Recognition of a PepSY domain by a nanobody

The target was a PepSY domain-containing protein from Pseudomonadaceae, and the binder was a nanobody (VHH). The structures and effects on binding described here are a prediction model's presumably reasonable guesses, and none was measured.

Target sequence: MHKNPLMLAGMLLMSGTVFAADTPGADWITLEEAAAKARQAGYTQLHALEADDGKWQGEGLKADGRKYEFHIDPRSGTVIKDKLD

Starting nanobody: DVQLVESGGGLVQAGGSLRVSCAASGREEDLNAMGWFRQAPGKEREFVAAIRVSVDVTYYADSVKGRFTISRDSAKNTVYLQMNSLKPEDTAVYYCAALPPNSGNFKGLIKNAKYWGQGTQVTVSS

Backbone model:
Amino acid sequence: MHKNPLMLAGMLLMSGTVFAADTPGADWITLEEAAAKARQAGYTQLHALEADDGKWQGEGLKADGRKYEFHIDPRSGTVIKDKLD
Amino acid sequence: DVQLVESGGGLVQAGGSLRVSCAASGREEDLNAMGWFRQAPGKEREFVAAIRVSVDVTYYADSVKGRFTISRDSAKNTVYLQMNSLKPEDTAVYYCAALPPNSGNFKGLIKNAKYWGQGTQVTVSS
Repeated sequence: MHKNPLMLAGMLLMSGTVFAADTPGADWITLEEAAAKARQAGYTQLHALEADDGKWQGEGLKADGRKYEFHIDPRSGTVIKDKLD
Repeated sequence: DVQLVESGGGLVQAGGSLRVSCAASGREEDLNAMGWFRQAPGKEREFVAAIRVSVDVTYYADSVKGRFTISRDSAKNTVYLQMNSLKPEDTAVYYCAALPPNSGNFKGLIKNAKYWGQGTQVTVSS
């Protein structure tokens, strides 16, 4: 072991880039796709849909007129949290 | 190139309602969002509300949530701000703004507002 390959492996794992939780990743569905998925899931009005902490996070009304907070998986577009606000 | 023209400002009693509108004209290829800012005398311009036009997602400053509603008419390239339960503190010049495409989260979007209207005065008397 005369080269230091561990430095390369550590460098890859550390990712000195900030956790860009408020910026969509390159392999994420777009904002437009996330909004469409939210509407398909029953949110009739969408408020504050943003990339946040590694997921799409938003608020929205459902047909009952009540406000919900929801998360959408950034790759599959599946609703992964649905909480009455 | 892109022009924003506000209208609908005026004098209204506290507790009253007013609707301001902003018409976009000229050659514009991409507008990601349109919104409203306001500036009271002696204060800095502050964000009020915005709508992402491609998806109709809305954003509001905390001070206006529940009282103000932003909407748009895509056929007329017009954005409206319905202001209800007005307070004297809402007195300001209200500016329409248009935001560029491809901004990241909403905070980055409002920092990069590209086009501005001339403003419309809203005065709320007690």

Residues are numbered sequentially along each chain, without an antibody numbering scheme. The starting design held the target with two loops. In CDR2, R52 and V55 rested on a target helix at L31, E32 and A35, while V57, T58 and Y59 lay along target residues L46 to E50, with T58 forming backbone hydrogen bonds like those between β-strands. In CDR3, N105 touched target D22 and F106 made a backbone hydrogen bond to target E50. Each step edited the best design so far, called the parent.

Step 1. T58→Y changed a CDR2 residue whose backbone paired with those of target L46 and A48. The edit was predicted to stabilize the complex and was carried forward. Tyrosine preserved the pairing and added packing against target Q45 and H47, while nanobody D56 gained a backbone hydrogen bond to target R39. The ring probably covered a surface that threonine was too short to reach.

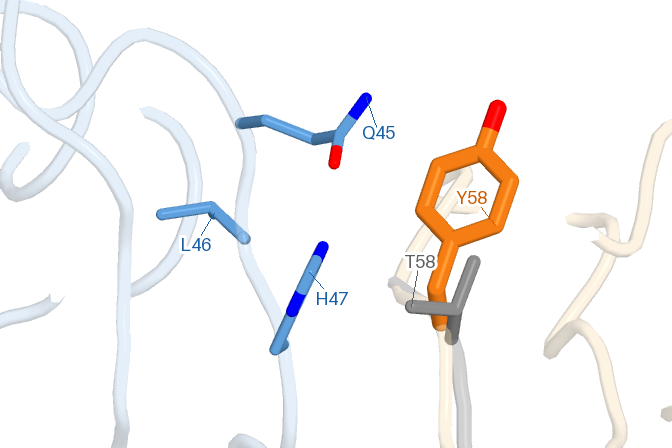
T58→Y is shown beside target Q45, L46 and H47, with the old side chain gray, the new one orange and the target's residues blue. These views use one predicted model apiece and draw its polar contacts as dashes; the text counts only contacts that most of the models share.

Step 2. In the new parent, V55 of CDR2 lay against target L31 and E32 and made a backbone hydrogen bond to R39. With V55→Y, predicted affinity fell sharply, and the edit was discarded. The variant could not be placed on the target with confidence. The space beside the helix may have been too tight for a rigid aromatic ring.

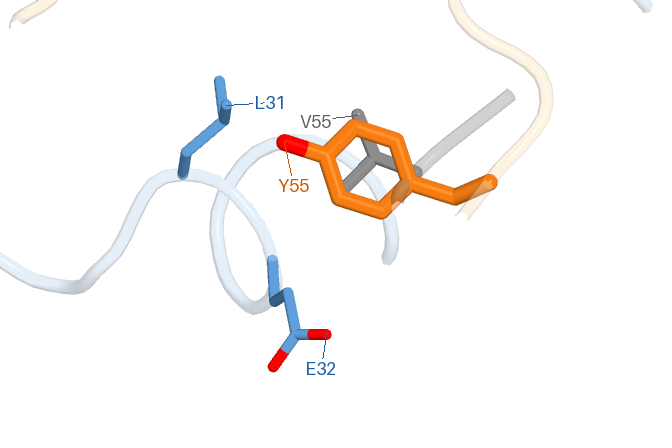
The V55→Y variant is laid onto the parent's pose near target L31 and E32.

Step 3. R52→M removed the charge from a CDR2 side chain that rested on target L31. The change was predicted to be roughly neutral, and the parent was retained. Methionine found no steady contact, but the pose shifted and nanobody N102 met L31 instead. The arginine contact therefore seemed replaceable.

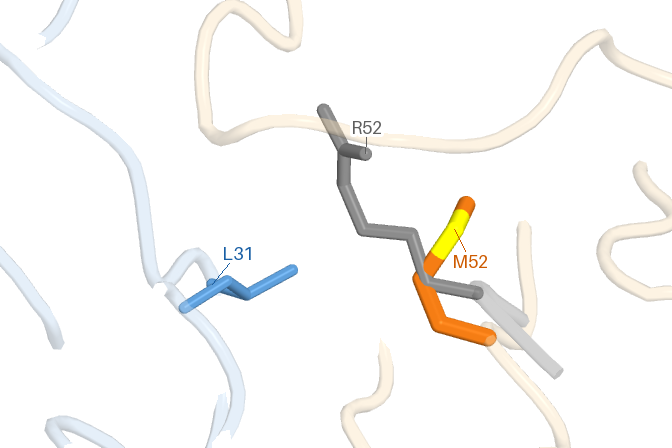
R52→M is shown with target L31.

Step 4. Y58→S put a small hydroxyl side chain in place of the ring lying on target Q45 and H47. This variant was predicted to bind worse and was dropped. Both side-chain contacts disappeared, and of the backbone pairing only the link to A48 survived. Together with step 1, this suggested that the ring both buried surface and steadied the pairing.

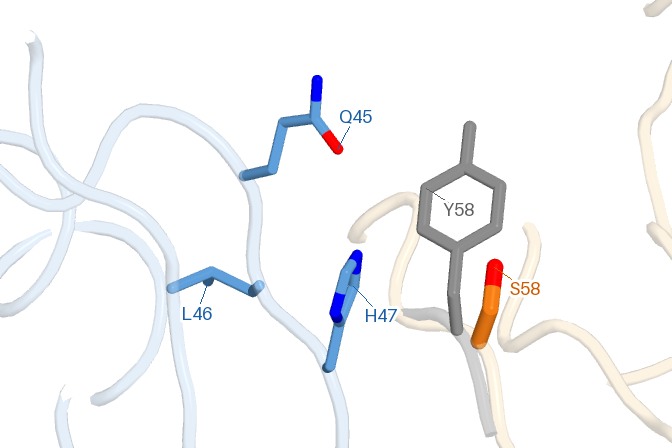
Y58→S is shown with target Q45, L46 and H47.

Step 5. V55→I added one carbon to the side chain facing target L31 and E32. Predicted affinity increased, and the variant became the parent. Isoleucine touched the same residues and kept the backbone hydrogen bond to R39. No new partner explained the gain, but a slightly larger aliphatic group may have fitted the helix more closely without the bulk of tyrosine.

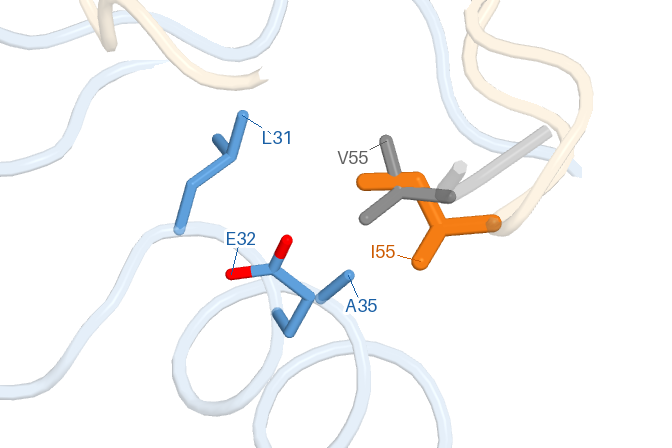
V55→I is shown against target L31, E32 and A35.

Step 6. G104→N gave a side chain to a CDR3 position that had met the target only through a backbone hydrogen bond with A51. The edit was expected to enhance affinity greatly and was adopted. Asparagine kept that bond and packed against target P24 and W56. Elsewhere in the nanobody, framework residue Y60 reached target H47, and I55 lost touch with L31. The side chain probably filled vacant space against the proline and tryptophan rings, and replacing glycine may also have stiffened the loop.

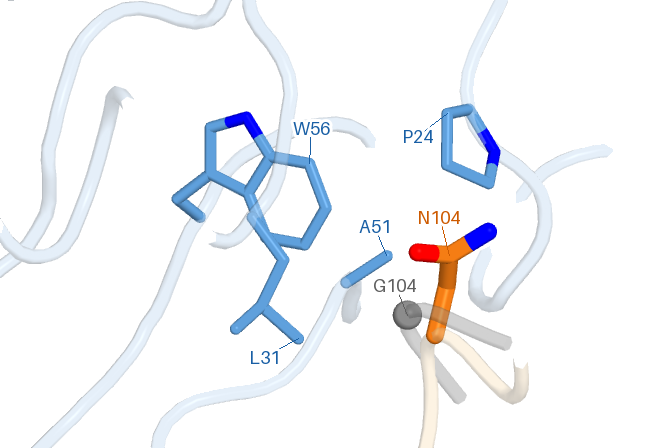
G104→N is shown among target P24, L31, A51 and W56.

Step 7. I55→E introduced a negative charge where isoleucine lay on target E32. It was predicted to be strongly deleterious and was rejected. Glutamate touched L31 and E32 and retained the backbone bond to R39. Nanobody K65 gained a salt bridge to target E59, while Y58 lost its contact with Q45. Placing a carboxylate beside a leucine and another glutamate probably cost more in desolvation and repulsion than the salt bridge returned.

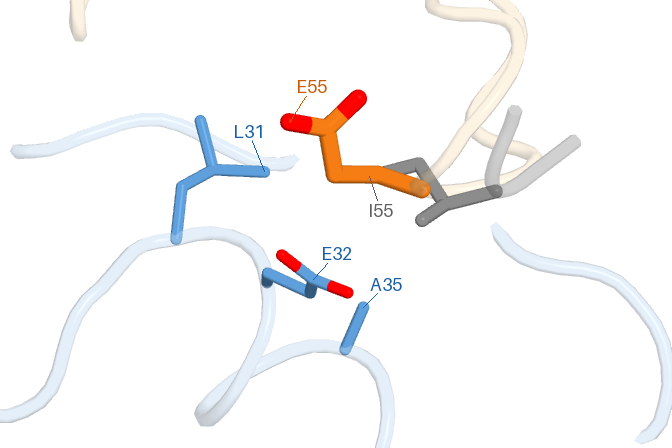
I55→E is shown against target L31, E32 and A35.

Step 8. Y59 of CDR2 covered target A48 and L49 and hydrogen-bonded to the backbone of L49. Y59→G was predicted to destabilize the complex severely, so the parent stood. No reliable binding arrangement emerged. Glycine would remove both the packing and the side chain's capacity to hydrogen-bond, and could also loosen the segment that paired with the target.

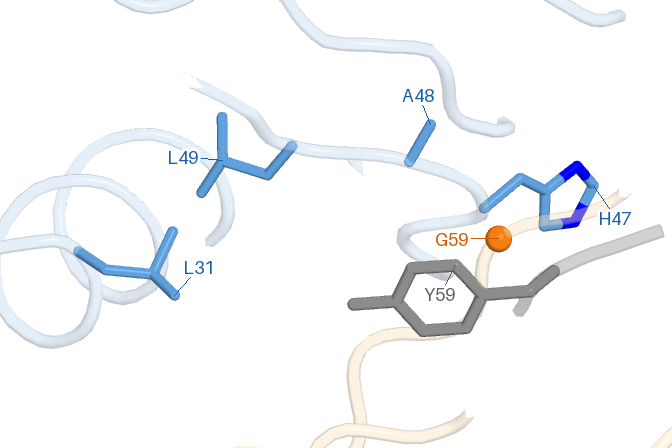
Y59→G is shown near target L31, H47, A48 and L49.

Step 9. N105→Y enlarged a CDR3 residue that touched target D22 and hydrogen-bonded to its backbone. The variant was predicted to bind much worse and was set aside. In a shifted pose, tyrosine only grazed target T23. Nanobody N104 lost its contacts with P24 and A51, and Y60 left H47, although I55 regained L31. The ring apparently could not replace the compact amide without displacing the neighboring loop residues.

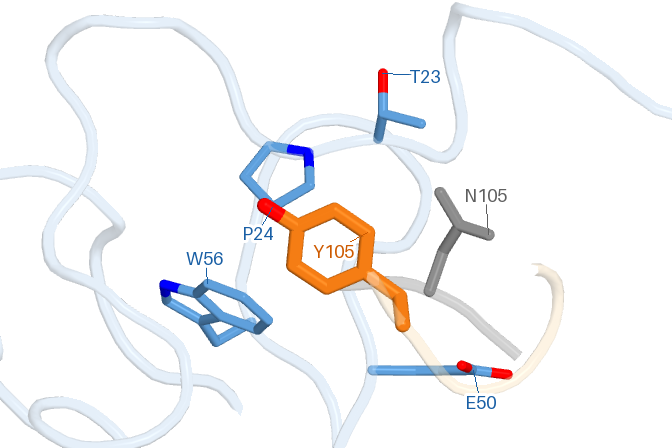
N105→Y is shown with the parent laid onto the new pose, near target T23, P24, E50 and W56.

Step 10. Y58→F removed the hydroxyl from the ring packed on target Q45 and H47. Predicted affinity was essentially unchanged, and tyrosine stayed. Phenylalanine reproduced the packing and the backbone pairing with L46 and A48. Set beside the threonine and serine results, this pointed to the aromatic ring as the useful feature.

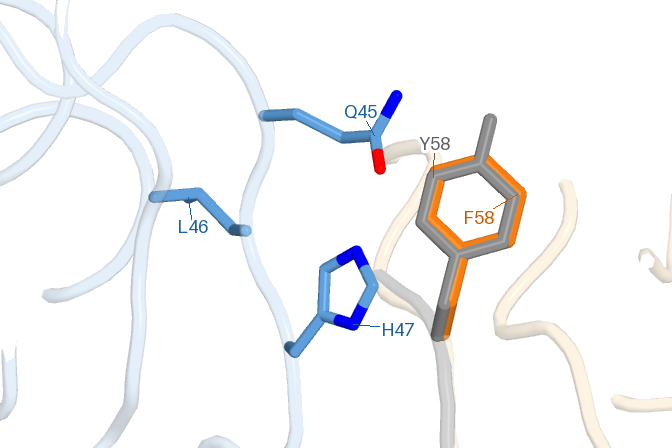
Y58→F is shown with target Q45, L46 and H47.

Step 11. F106→Y added a hydroxyl to the CDR3 residue whose backbone hydrogen-bonded to target E50. The edit was predicted to be neutral and was not kept. The bond persisted and no contact was added, as would be expected if the tip of the ring played little part in recognition.

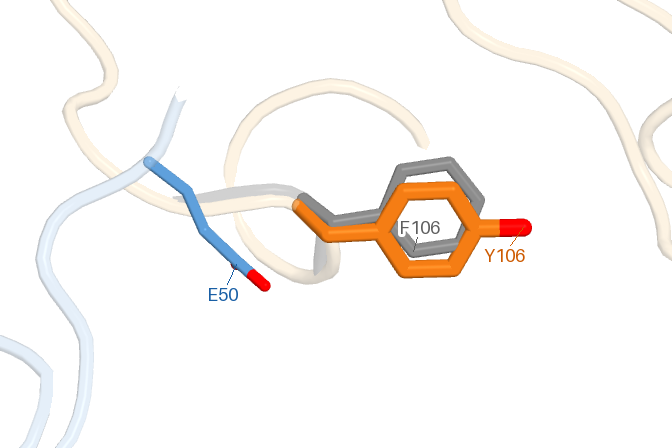
F106→Y is shown with target E50.

Step 12. I55→L moved the branch point of the side chain resting on target E32. The variant was predicted to bind about as well as the parent, which remained in place. Leucine kept the E32 contact and the backbone bond to R39. Moderate size and nonpolar character seemed to matter more here than exact shape.

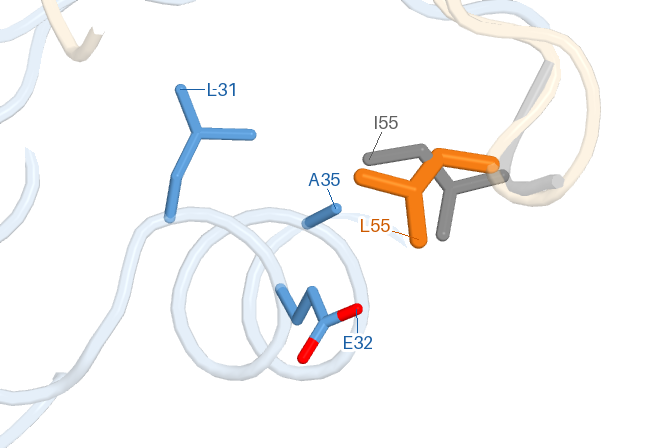
I55→L is shown against target L31, E32 and A35.

Step 13. S103 of CDR3 only brushed target L31. S103→V was expected to leave affinity much as it was, and serine was retained. Valine made no lasting contact, although nanobody N104 now touched L31. A small nonpolar side chain was apparently tolerated but found nothing useful to bury.

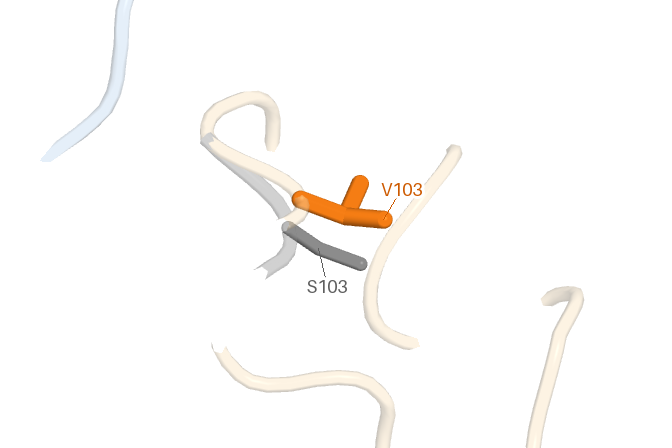
S103→V is shown with no target residue close enough to be drawn.

Step 14. D56→G removed the side chain of a CDR2 residue that made a backbone hydrogen bond to target R39. The edit was expected to reduce affinity drastically and was abandoned. The variant had no dependable pose. Glycine could in principle make the same bond, so aspartate probably contributed something more, perhaps by shaping the loop or by placing negative charge near the arginine.

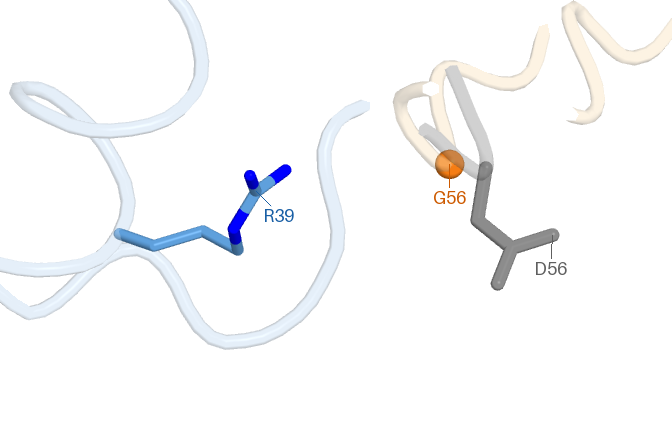
D56→G is shown with target R39.

Step 15. S103→N placed an amide at the position that lightly touched target L31. Predicted affinity decreased steeply, and the parent was kept. Asparagine had no stable target contact and the pose moved. Nanobody Y60 lost H47, while V57 gained it and I55 reached L31. These contacts did not explain so large a loss, though asparagine may have altered the loop's conformation in a way that valine had not.

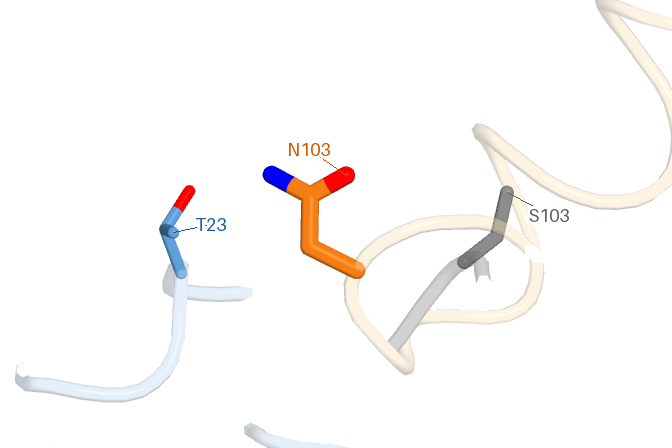
S103→N is shown with the parent laid onto the new pose, near target T23.

Step 16. F106→P placed proline at the position with a backbone hydrogen bond to target E50. The edit was predicted to be highly deleterious and went no further. Proline touched E50, but the bond was gone. Nanobody N104 also lost its backbone bond with A51 and Y60 left H47, while I55 met L31. Unlike phenylalanine and tyrosine, proline lacks a backbone NH and restricts the main chain, which probably disrupted both CDR3 bonds.

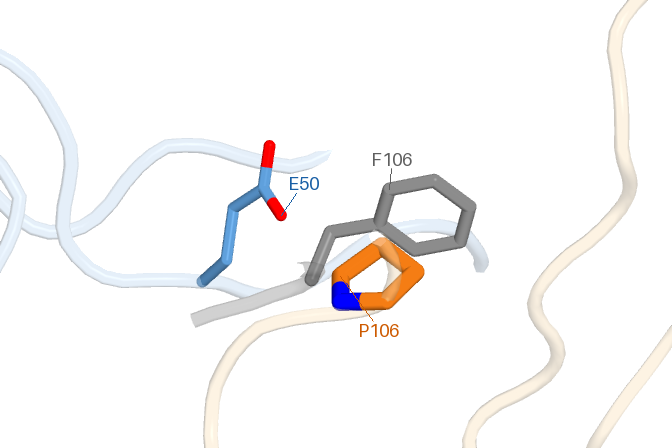
F106→P is shown with target E50.

Step 17. D56→R reversed the charge of the residue whose backbone bonded to target R39. This was predicted to destabilize the complex markedly, and aspartate stayed. The bond survived, the new arginine packed on R39, and nanobody I55 gained contacts with L31 and A35. However, two positive charges now lay close together. Repulsion probably outweighed the extra packing, and the glycine result suggested that losing aspartate was costly in itself.

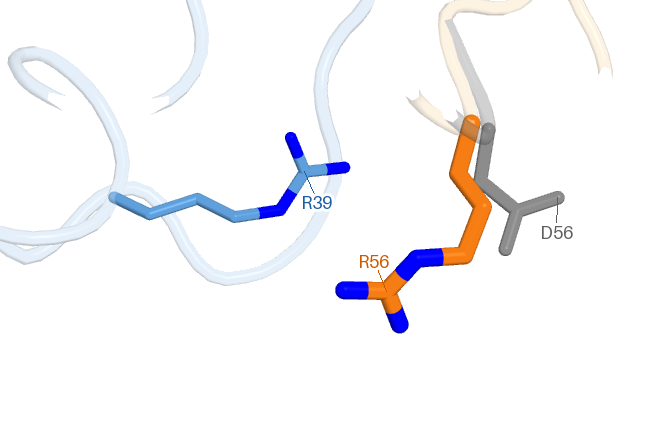
D56→R is shown with target R39.

The best design overall came from step 6 and carried V55→I + T58→Y + G104→N. It was predicted to bind far better than the starting nanobody, and its interface was modelled with confidence.

Final nanobody: DVQLVESGGGLVQAGGSLRVSCAASGREEDLNAMGWFRQAPGKEREFVAAIRVSIDVYYYADSVKGRFTISRDSAKNTVYLQMNSLKPEDTAVYYCAALPPNSNNFKGLIKNAKYWGQGTQVTVSS

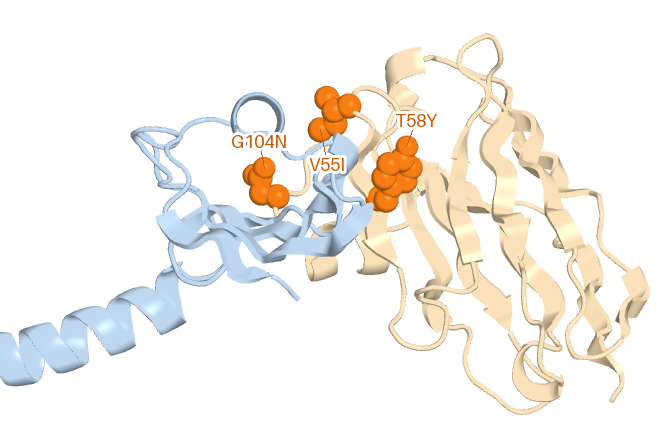
The whole final complex is shown with the target pale blue, the nanobody pale orange and the side chains that differ from the start as orange spheres.

For this target, the predictions favor a binder that preserves backbone hydrogen bonds to L46, A48, E50 and A51 and packs side chains around them. In CDR2, they favor tyrosine or phenylalanine at position 58, over target Q45 and H47, and keeping Y59 on target A48 and L49. V57 and Y60 also pack along this stretch but were not varied. Beside the target helix, position 55 is best served by a medium aliphatic residue, isoleucine or leucine, and position 56 by aspartate near target R39.

In CDR3, the predictions favor asparagine at 104 against target P24 and W56, asparagine at 105 beside target D22, and phenylalanine or tyrosine at 106 with its backbone bond to target E50 intact. Methionine at 52 and valine at 103 appear tolerable but bring no predicted gain.

The predictions argue against like charges facing target E32 or R39, tyrosine at 55 or 105, glycine at 56 or 59, serine at 58, asparagine at 103 and proline at 106. Added contacts appear most useful when they leave the backbone hydrogen bonds undisturbed and avoid charge conflicts.